Biochemist: The nanobody covers two loops of a bacterial SbsA Ig-like domain-containing protein. Here are the sequences, each numbered sequentially rather than by an antibody scheme.

Target: MKKTHAITLAASLGVALAYGAGNEITVGNMPPSVVKTVPACGDTEVDPDLKEITVTFSKDMMTEKMWSVCQISSEHYPKRRKDLFYRDGRTFVFPVILKPGKTYVMWFNRAQYNSFRDTGNRPAVPYQLVFKTKDK

Starting nanobody: EVQLVESGGGLVQAGGSLRLFCAASGFTVSDYYIAWLRQAPGKRREWVALIALRGRTYYADSVKDRFTISRDNAKNTVSLQMNSLKPEDTAIYFCARYGPNTKGLWGQGTQVTVSS

Structure prediction before any mutation:
Amino acid sequence: MKKTHAITLAASLGVALAYGAGNEITVGNMPPSVVKTVPACGDTEVDPDLKEITVTFSKDMMTEKMWSVCQISSEHYPKRRKDLFYRDGRTFVFPVILKPGKTYVMWFNRAQYNSFRDTGNRPAVPYQLVFKTKDK
Amino acid sequence: EVQLVESGGGLVQAGGSLRLFCAASGFTVSDYYIAWLRQAPGKRREWVALIALRGRTYYADSVKDRFTISRDNAKNTVSLQMNSLKPEDTAIYFCARYGPNTKGLWGQGTQVTVSS
């Protein structure tokens, strides 16, 4: 193995590594983020008959009842149709009953309610979902 | 009132062992995820170990195979057995509660000091 002078480490970053002692930033050691929602955030033409909202994270999550979904008000929070669950290691499912012509706002994690967490117990970056359903 | 209280901290020589306890009041520990975290002077808080509702355990790489988290439902406590202690394990150790739509709850912490 070549010396680390050209590849030293610490601040230099070069080759990651196998010998980096936790000072390297990697996908694995950063918090999970929301990478996709259905419906998409900002969508103003959501079908009011949509039966579930889904949130996909960037990393594998702790899925055993480990989540925090928060409202801004009861008027803008969807009615829950069934128990919440993860479809797989990264996709959280919130079954809903939506009304037409209505704006919904949901938070996935907040400062003190942050139980969406990866398998290393890192809380997901808080994410706000806002959408509006079509009129009937 | 809902509380978590840590105990069992102290001064121990490197290579030694120590057992920490987290006592819960106002809720049942087996209904939640319970974690141990630690914070050394001048460093950010890091997680150490966690036990899930059904008893599955998770560990940070830095303590794996040296620390063991366990739960005693009859006493409503969670404990952390710490073996092969190193000076780098010196920190204030906190227990914390997590769960579905549950506000985070933390204890005040217990100091562990490992001398060389």

What is that surface like?

Structural biologist: One target loop offers greasy Met62, Met66 and Trp67 around charged Glu64 and Lys65. The other, from Gln112 to Asn121, is mostly polar. All structures and binding effects here are computed estimates that would need experimental confirmation.

Biochemist: Each trial is compared with the parent, the best design so far. How does L50Y/R54Y, in CDR2, bind?

Structural biologist: More weakly, by prediction. The binder's Leu50 lies against target Met62 and Asn121, and Arg54 against Glu64. The rings may crowd the site or forfeit a charge attraction, but the variant's placement is too uncertain to tell.

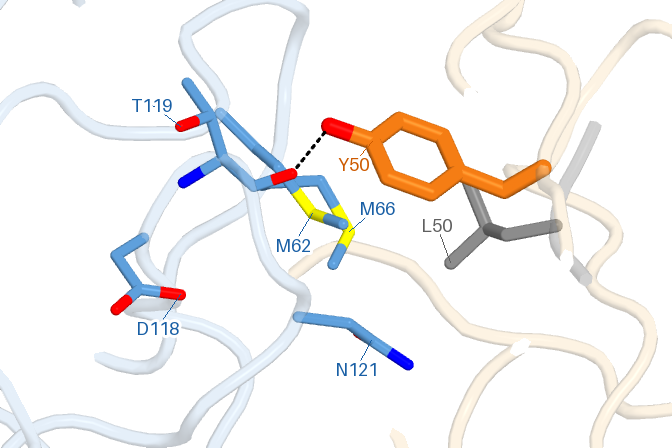
L50Y near target Met62, Met66 and Asn121, with the old side chain gray, the new one orange and target residues blue. Each close-up shows one of several predicted models, with close polar atoms joined by dashes; some don't hold up in repeat predictions, and the text doesn't count them.

Biochemist: Which way does binding move with Y33W/L53H, in CDR1 and CDR2?

Structural biologist: Downward, in the prediction. Like the tyrosine, Trp33 touches target Met62, Glu64 and Met66 and hydrogen-bonds to the Glu64 backbone. His53 keeps the leucine's contact with Lys65 and adds Glu64. These contacts don't explain the decline.

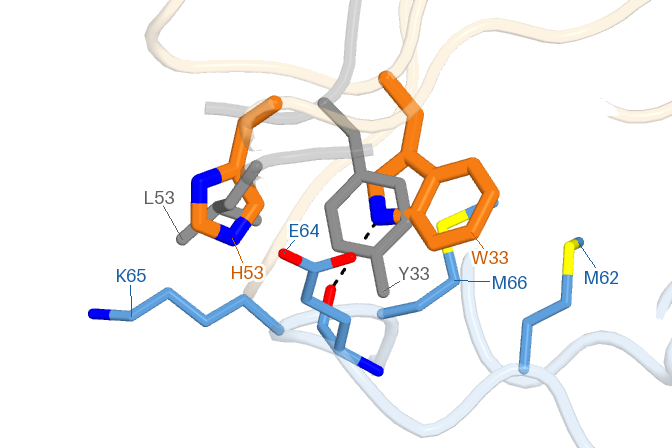
Y33W/L53H beside target Met62, Glu64, Lys65 and Met66.

Biochemist: True or false: Y33V alone changes binding very little.

Structural biologist: False; predicted binding deteriorates. Valine lacks the tyrosine's reach toward the target methionines and has no side-chain hydrogen-bond donor for Glu64. That may matter, though no dependable pose emerges.

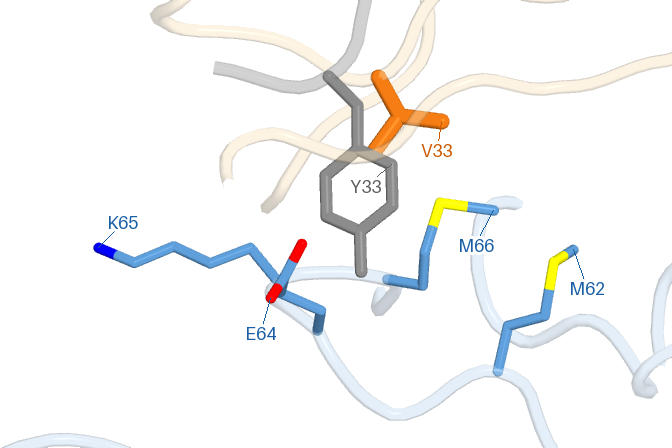
Y33V near target Met62, Glu64 and Met66.

Biochemist: How does R54W/Y98E compare, reaching into CDR3?

Structural biologist: It is predicted to bind far more weakly. The binder's Tyr98 rests against target Met66 and Arg117. Glutamate might suit the arginine but covers methionine poorly, and Trp54 removes a positive charge near Glu64. Without a reliable pose, either could be responsible.

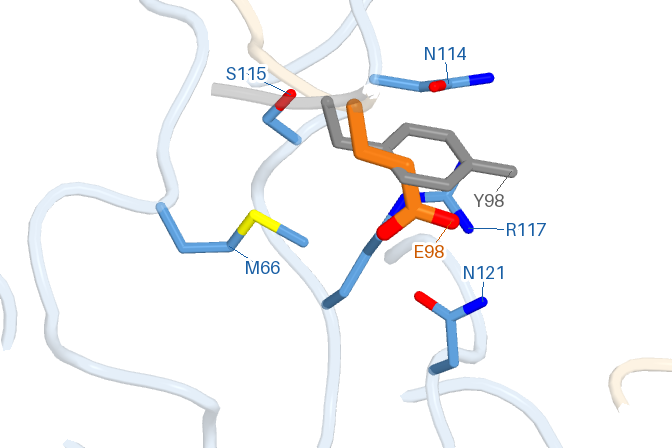
Y98E, laid onto the parent's pose, near target Met66 and Arg117.

Biochemist: And the direction for Y98F/P100S, both in CDR3?

Structural biologist: Computed binding falls, and the docking becomes uncertain. Phenylalanine keeps the ring but drops the hydroxyl, while serine replaces a proline nestled against target Lys65 and Trp67. A looser loop is one possible cause.

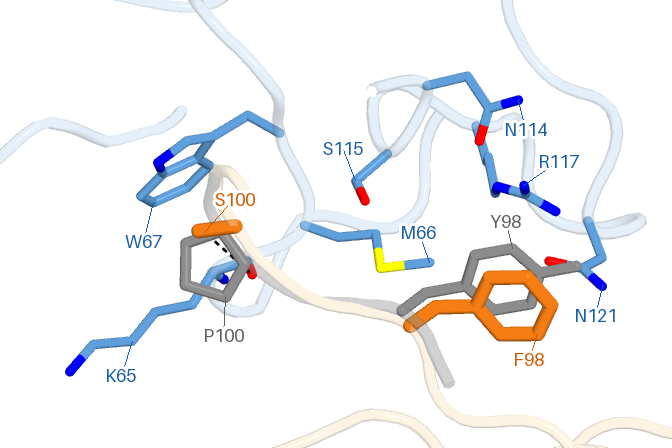
Y98F/P100S near target Lys65, Met66, Trp67 and Arg117.

Biochemist: Does Y33D/Y58W leave binding about the same?

Structural biologist: No, predicted binding deteriorates sharply. Both binder tyrosines, including Tyr58 in CDR2, touch target Met62. Aspartate brings negative charge near Glu64 and tryptophan adds bulk, but there is no trustworthy structure to test either explanation.

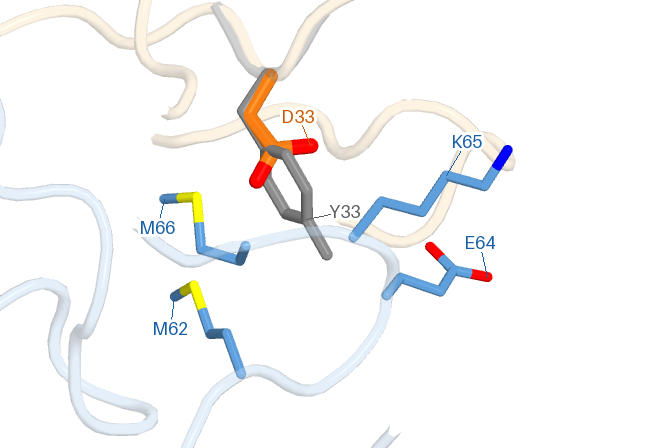
Y33D, laid onto the parent's pose, near target Met62, Glu64 and Met66.

Biochemist: How does the CDR3 pair Y98W/T102V bind?

Structural biologist: More tightly, by prediction, so it becomes the parent. Trp98 only grazes target Arg117 and Asn121, and Val102 loses the threonine's faint contacts, so neither explains the gain directly. The binder shifts: its Leu53 backbone bonds to Glu64, and Pro100 trades Lys65 for Met66 and Ser115. Meanwhile Tyr33 leaves Met62, and Gly99 loses its backbone bond to Ser115.

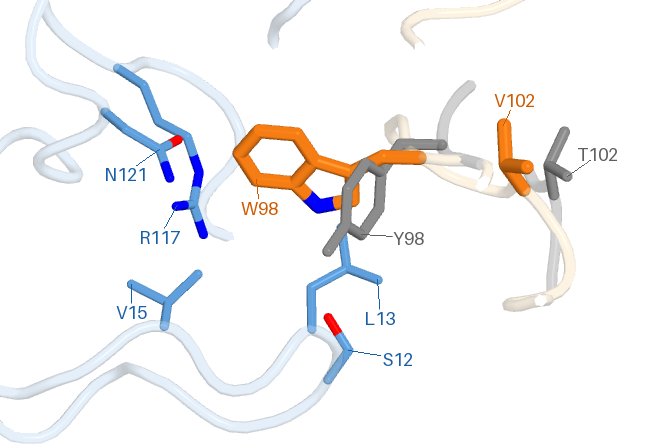
Y98W/T102V, with the old binder laid onto the new pose, near target Ser12, Leu13, Val15, Arg117 and Asn121.

Biochemist: Which direction for Y33S/K103P, in CDR1 and CDR3?

Structural biologist: Upward: predicted binding improves, and both mutations carry forward. Ser33 gives up target Glu64 but keeps Met66, so a ring here is dispensable in this setting. Pro103 meets Tyr113, whereas this parent's lysine holds nothing steadily. The pose shifts again, restoring backbone bonds from binder Gly99 to Ser115 and Gly104 to Gln112. Proline may brace the loop, but neither mutation is isolated.

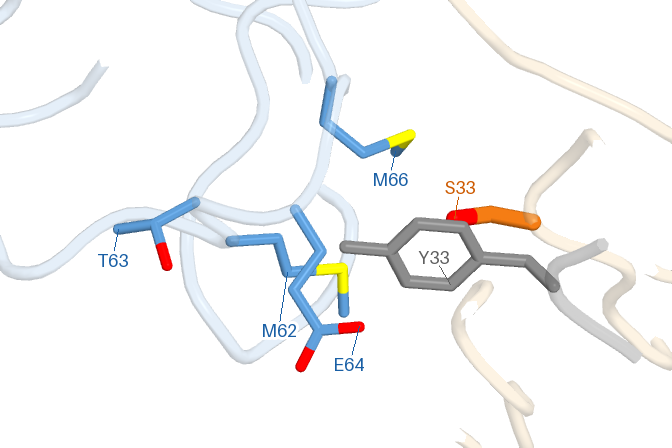
Y33S near target Met62, Thr63, Glu64 and Met66.

Biochemist: True or false: Y58T/P103M makes little difference.

Structural biologist: False; computed binding drops steeply, with no convincing placement. Threonine is much shorter than the binder's Tyr58, which spans target Met62 and Thr119, and flexible methionine replaces the proline against Tyr113. Both could loosen the fit.

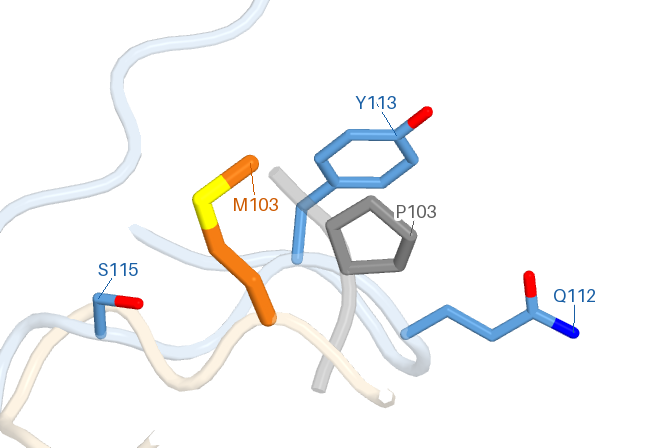
P103M, laid onto the parent's pose, near target Gln112, Tyr113 and Ser115.

Biochemist: How does A35T, at the end of CDR1, compare?

Structural biologist: It is predicted to bind far more weakly. Both alanine and threonine just brush target Asn121, so the contacts offer no explanation. Perhaps the branched side chain disturbs the nanobody's own packing.

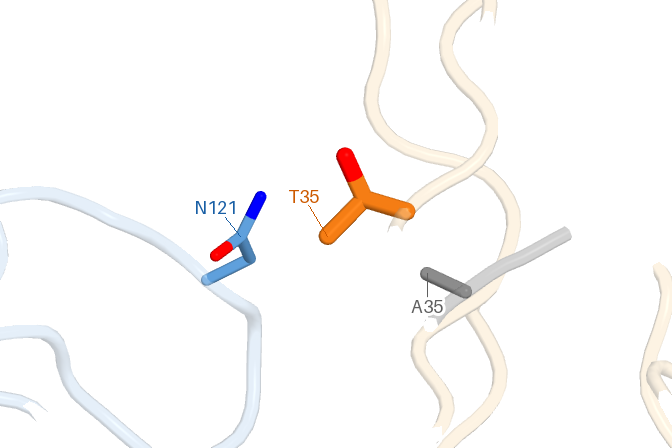
A35T beside target Asn121.

Biochemist: Where does G104Q, in CDR3, take binding?

Structural biologist: Strongly upward in the prediction, giving a new parent. Gln104 keeps the glycine's backbone pairing with target Gln112, lies against that residue, and adds hydrogen bonds to Gln112 and Asn114. The binder's Trp98 also settles against Ser115. An amide both donates and accepts hydrogen bonds, which plausibly suits this amide-rich patch.

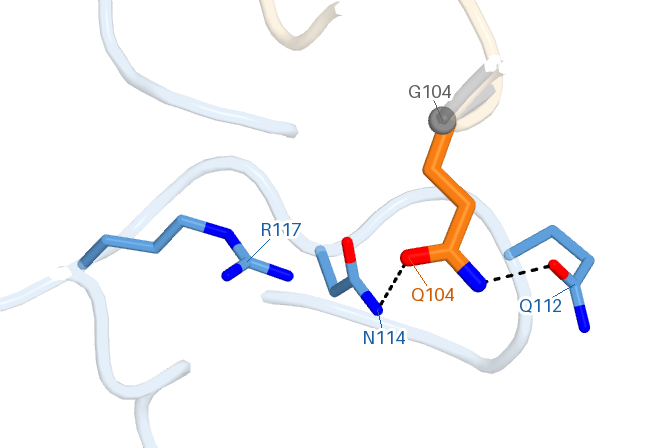
G104Q beside target Gln112, Asn114 and Arg117.

Biochemist: Is binding nearly unchanged by L53P/G99P?

Structural biologist: No, predicted binding weakens. Pro53 keeps target Glu64 but loses Lys65. Pro99 touches Met66 and Ser115 but lacks the glycine's backbone bond to Ser115. The binder shifts, and its Trp98 exchanges Asn114 and Ser115 for Asn121. The new contacts apparently don't repay the losses.

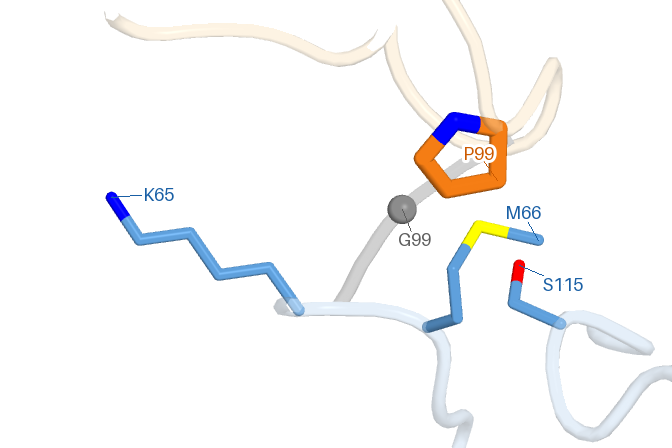
G99P near target Lys65, Met66 and Ser115.

Biochemist: How does G99E bind on its own?

Structural biologist: Far more weakly, by prediction. The bond to target Ser115 goes, and Glu99 finds no steady partner. The binder moves, losing its contacts from Ser33 to Met66 and Leu50 to Met62, though its Asp61 gains a salt bridge to Arg122. I infer that the parent's pose needs glycine's small size or flexibility.

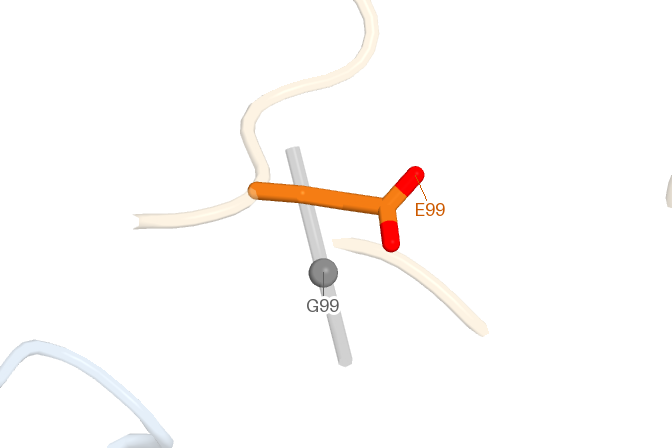
G99E, with the old binder laid onto the new pose and no target residue close enough to draw.

Biochemist: Which direction for L53R/R54Q, in CDR2?

Structural biologist: Downward, as modelled. Leu53 lies along target Glu64 and Lys65, whereas Arg53 keeps only Lys65 and brings like charges together. Gln54 still touches Glu64 but loses the arginine's charge and backbone hydrogen bond. Both changes look unhelpful.

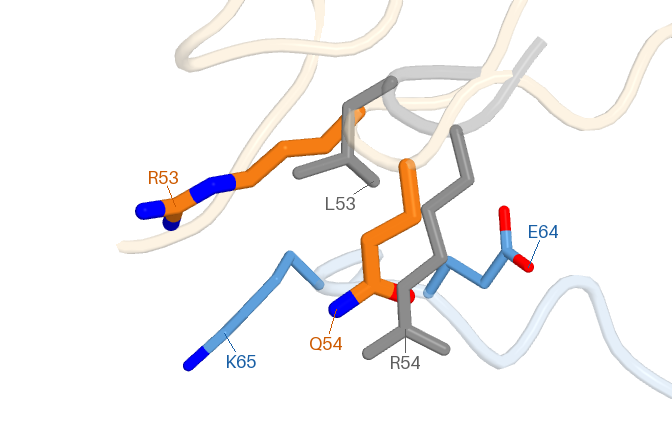
L53R/R54Q beside target Glu64 and Lys65.

Biochemist: True or false: L50I/N101M has little effect.

Structural biologist: False; predicted binding deteriorates greatly. The binder's Leu50 touches target Met62, while Asn101, in CDR3, only skims Trp67 and Tyr113. Isoleucine branches nearer the backbone and methionine removes a polar amide, but the pose is unresolved and the cause unclear.

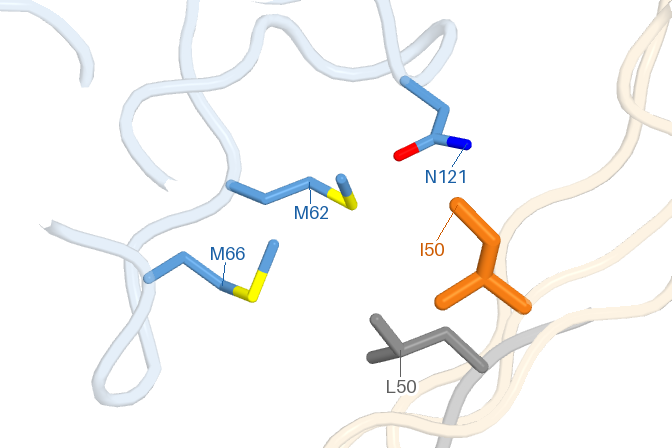
L50I near target Met62, Met66 and Asn121.

Biochemist: How does S33G/G99D compare with the parent?

Structural biologist: Its computed binding is far weaker. Gly33 loses target Met66, Asp99 loses the bond to Ser115, and neither finds another partner. The binder shifts and forms the Arg122 salt bridge seen with G99E, suggesting that the acid at 99 contributes.

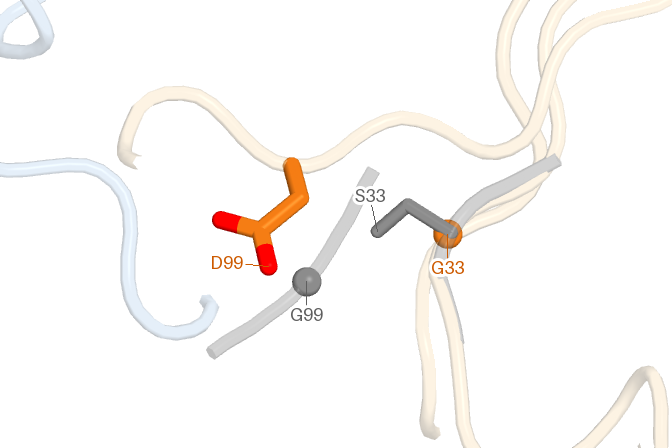
S33G/G99D, with the old binder laid onto the new pose and no target residue close enough to draw.

Biochemist: And the direction for R56A/P100A, in CDR2 and CDR3?

Structural biologist: Steeply downward, by prediction. Binder position 56 only grazes target Glu64 either way. Ala100 gains a backbone bond to Ser115 but abandons Lys65 and Trp67, and the pose shifts. Losing proline's ring seems the likelier cause, though it isn't tested alone.

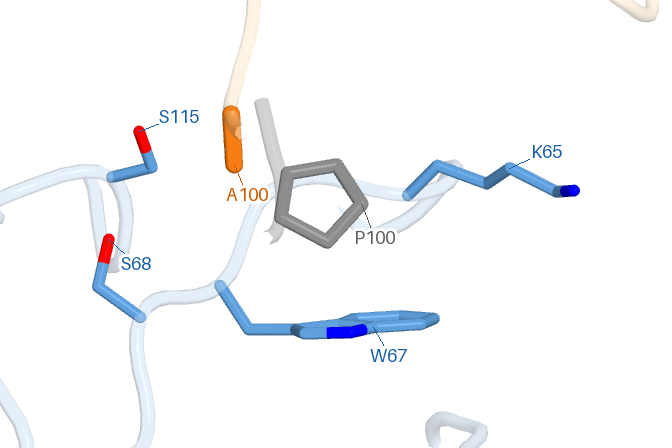
P100A near target Lys65, Trp67, Ser68 and Ser115.

Biochemist: Does A52F/W98L leave binding much as it is?

Structural biologist: No, predicted binding is far weaker. Phe52, in CDR2, extends the alanine's contact with target Glu64 to Met62 and Met66, but binder Ser33, Leu53 and Arg54 each lose an interaction, perhaps through crowding. Leu98 keeps Met66 and Arg117 but loses Ser115 and the tryptophan's hydrogen bond to Asn114.

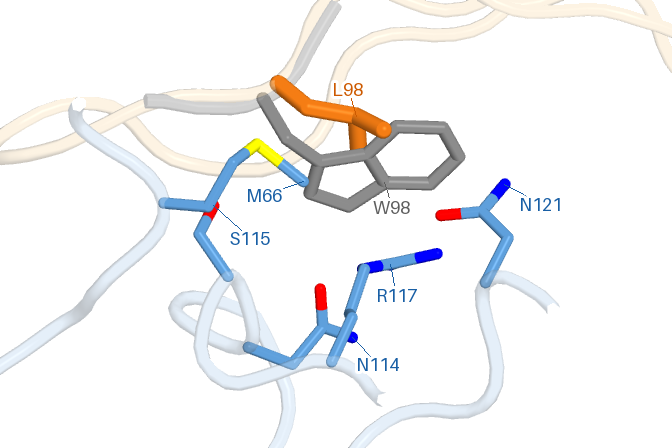
W98L near target Met66, Asn114, Ser115 and Arg117.

Biochemist: Which design comes out best overall?

Structural biologist: The one carrying Y33S/Y98W/T102V/K103P/G104Q. It has a confidently modelled interface and is predicted to bind far better than the start.

Final nanobody: EVQLVESGGGLVQAGGSLRLFCAASGFTVSDYSIAWLRQAPGKRREWVALIALRGRTYYADSVKDRFTISRDNAKNTVSLQMNSLKPEDTAIYFCARWGPNVPQLWGQGTQVTVSS

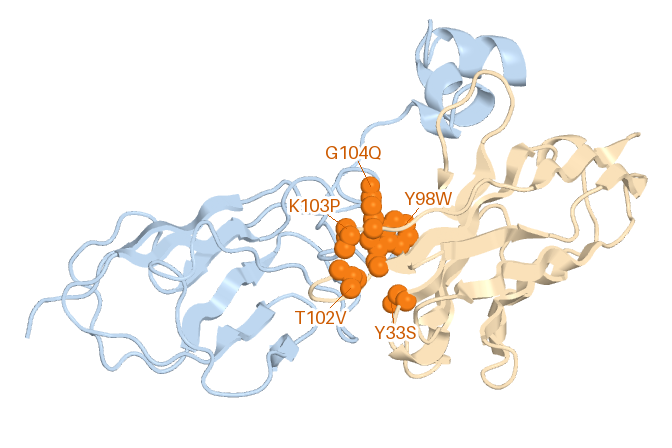
The final complex, with the target pale blue, the binder pale orange and side chains that differ from the start as orange spheres.

Biochemist: So what does this target want from a binder?

Structural biologist: On the polar loop, the predictions favor hydrogen bonding. Binder Gln104, pairing with target Gln112 and Asn114, is the clearest single gain, and Gly99 holds Ser115 through its backbone. They also favor, on evidence from paired mutations, a large ring with a hydrogen-bond donor at 98, bridging both loops, and prolines at 100 and 103 against target Trp67 and Tyr113.

Around the methionine loop, they favor keeping binder Leu50 and Tyr58 on Met62, small Ser33 on Met66, and Ala52, Leu53 and Arg54 along Glu64, with framework Trp47 covering Gly120 and Asn121. They argue against acids at 99 and threonine at 35 and, less firmly, against bulk at 52 or positive charge beside target Lys65. Extra contacts seem to help only when the existing fit survives.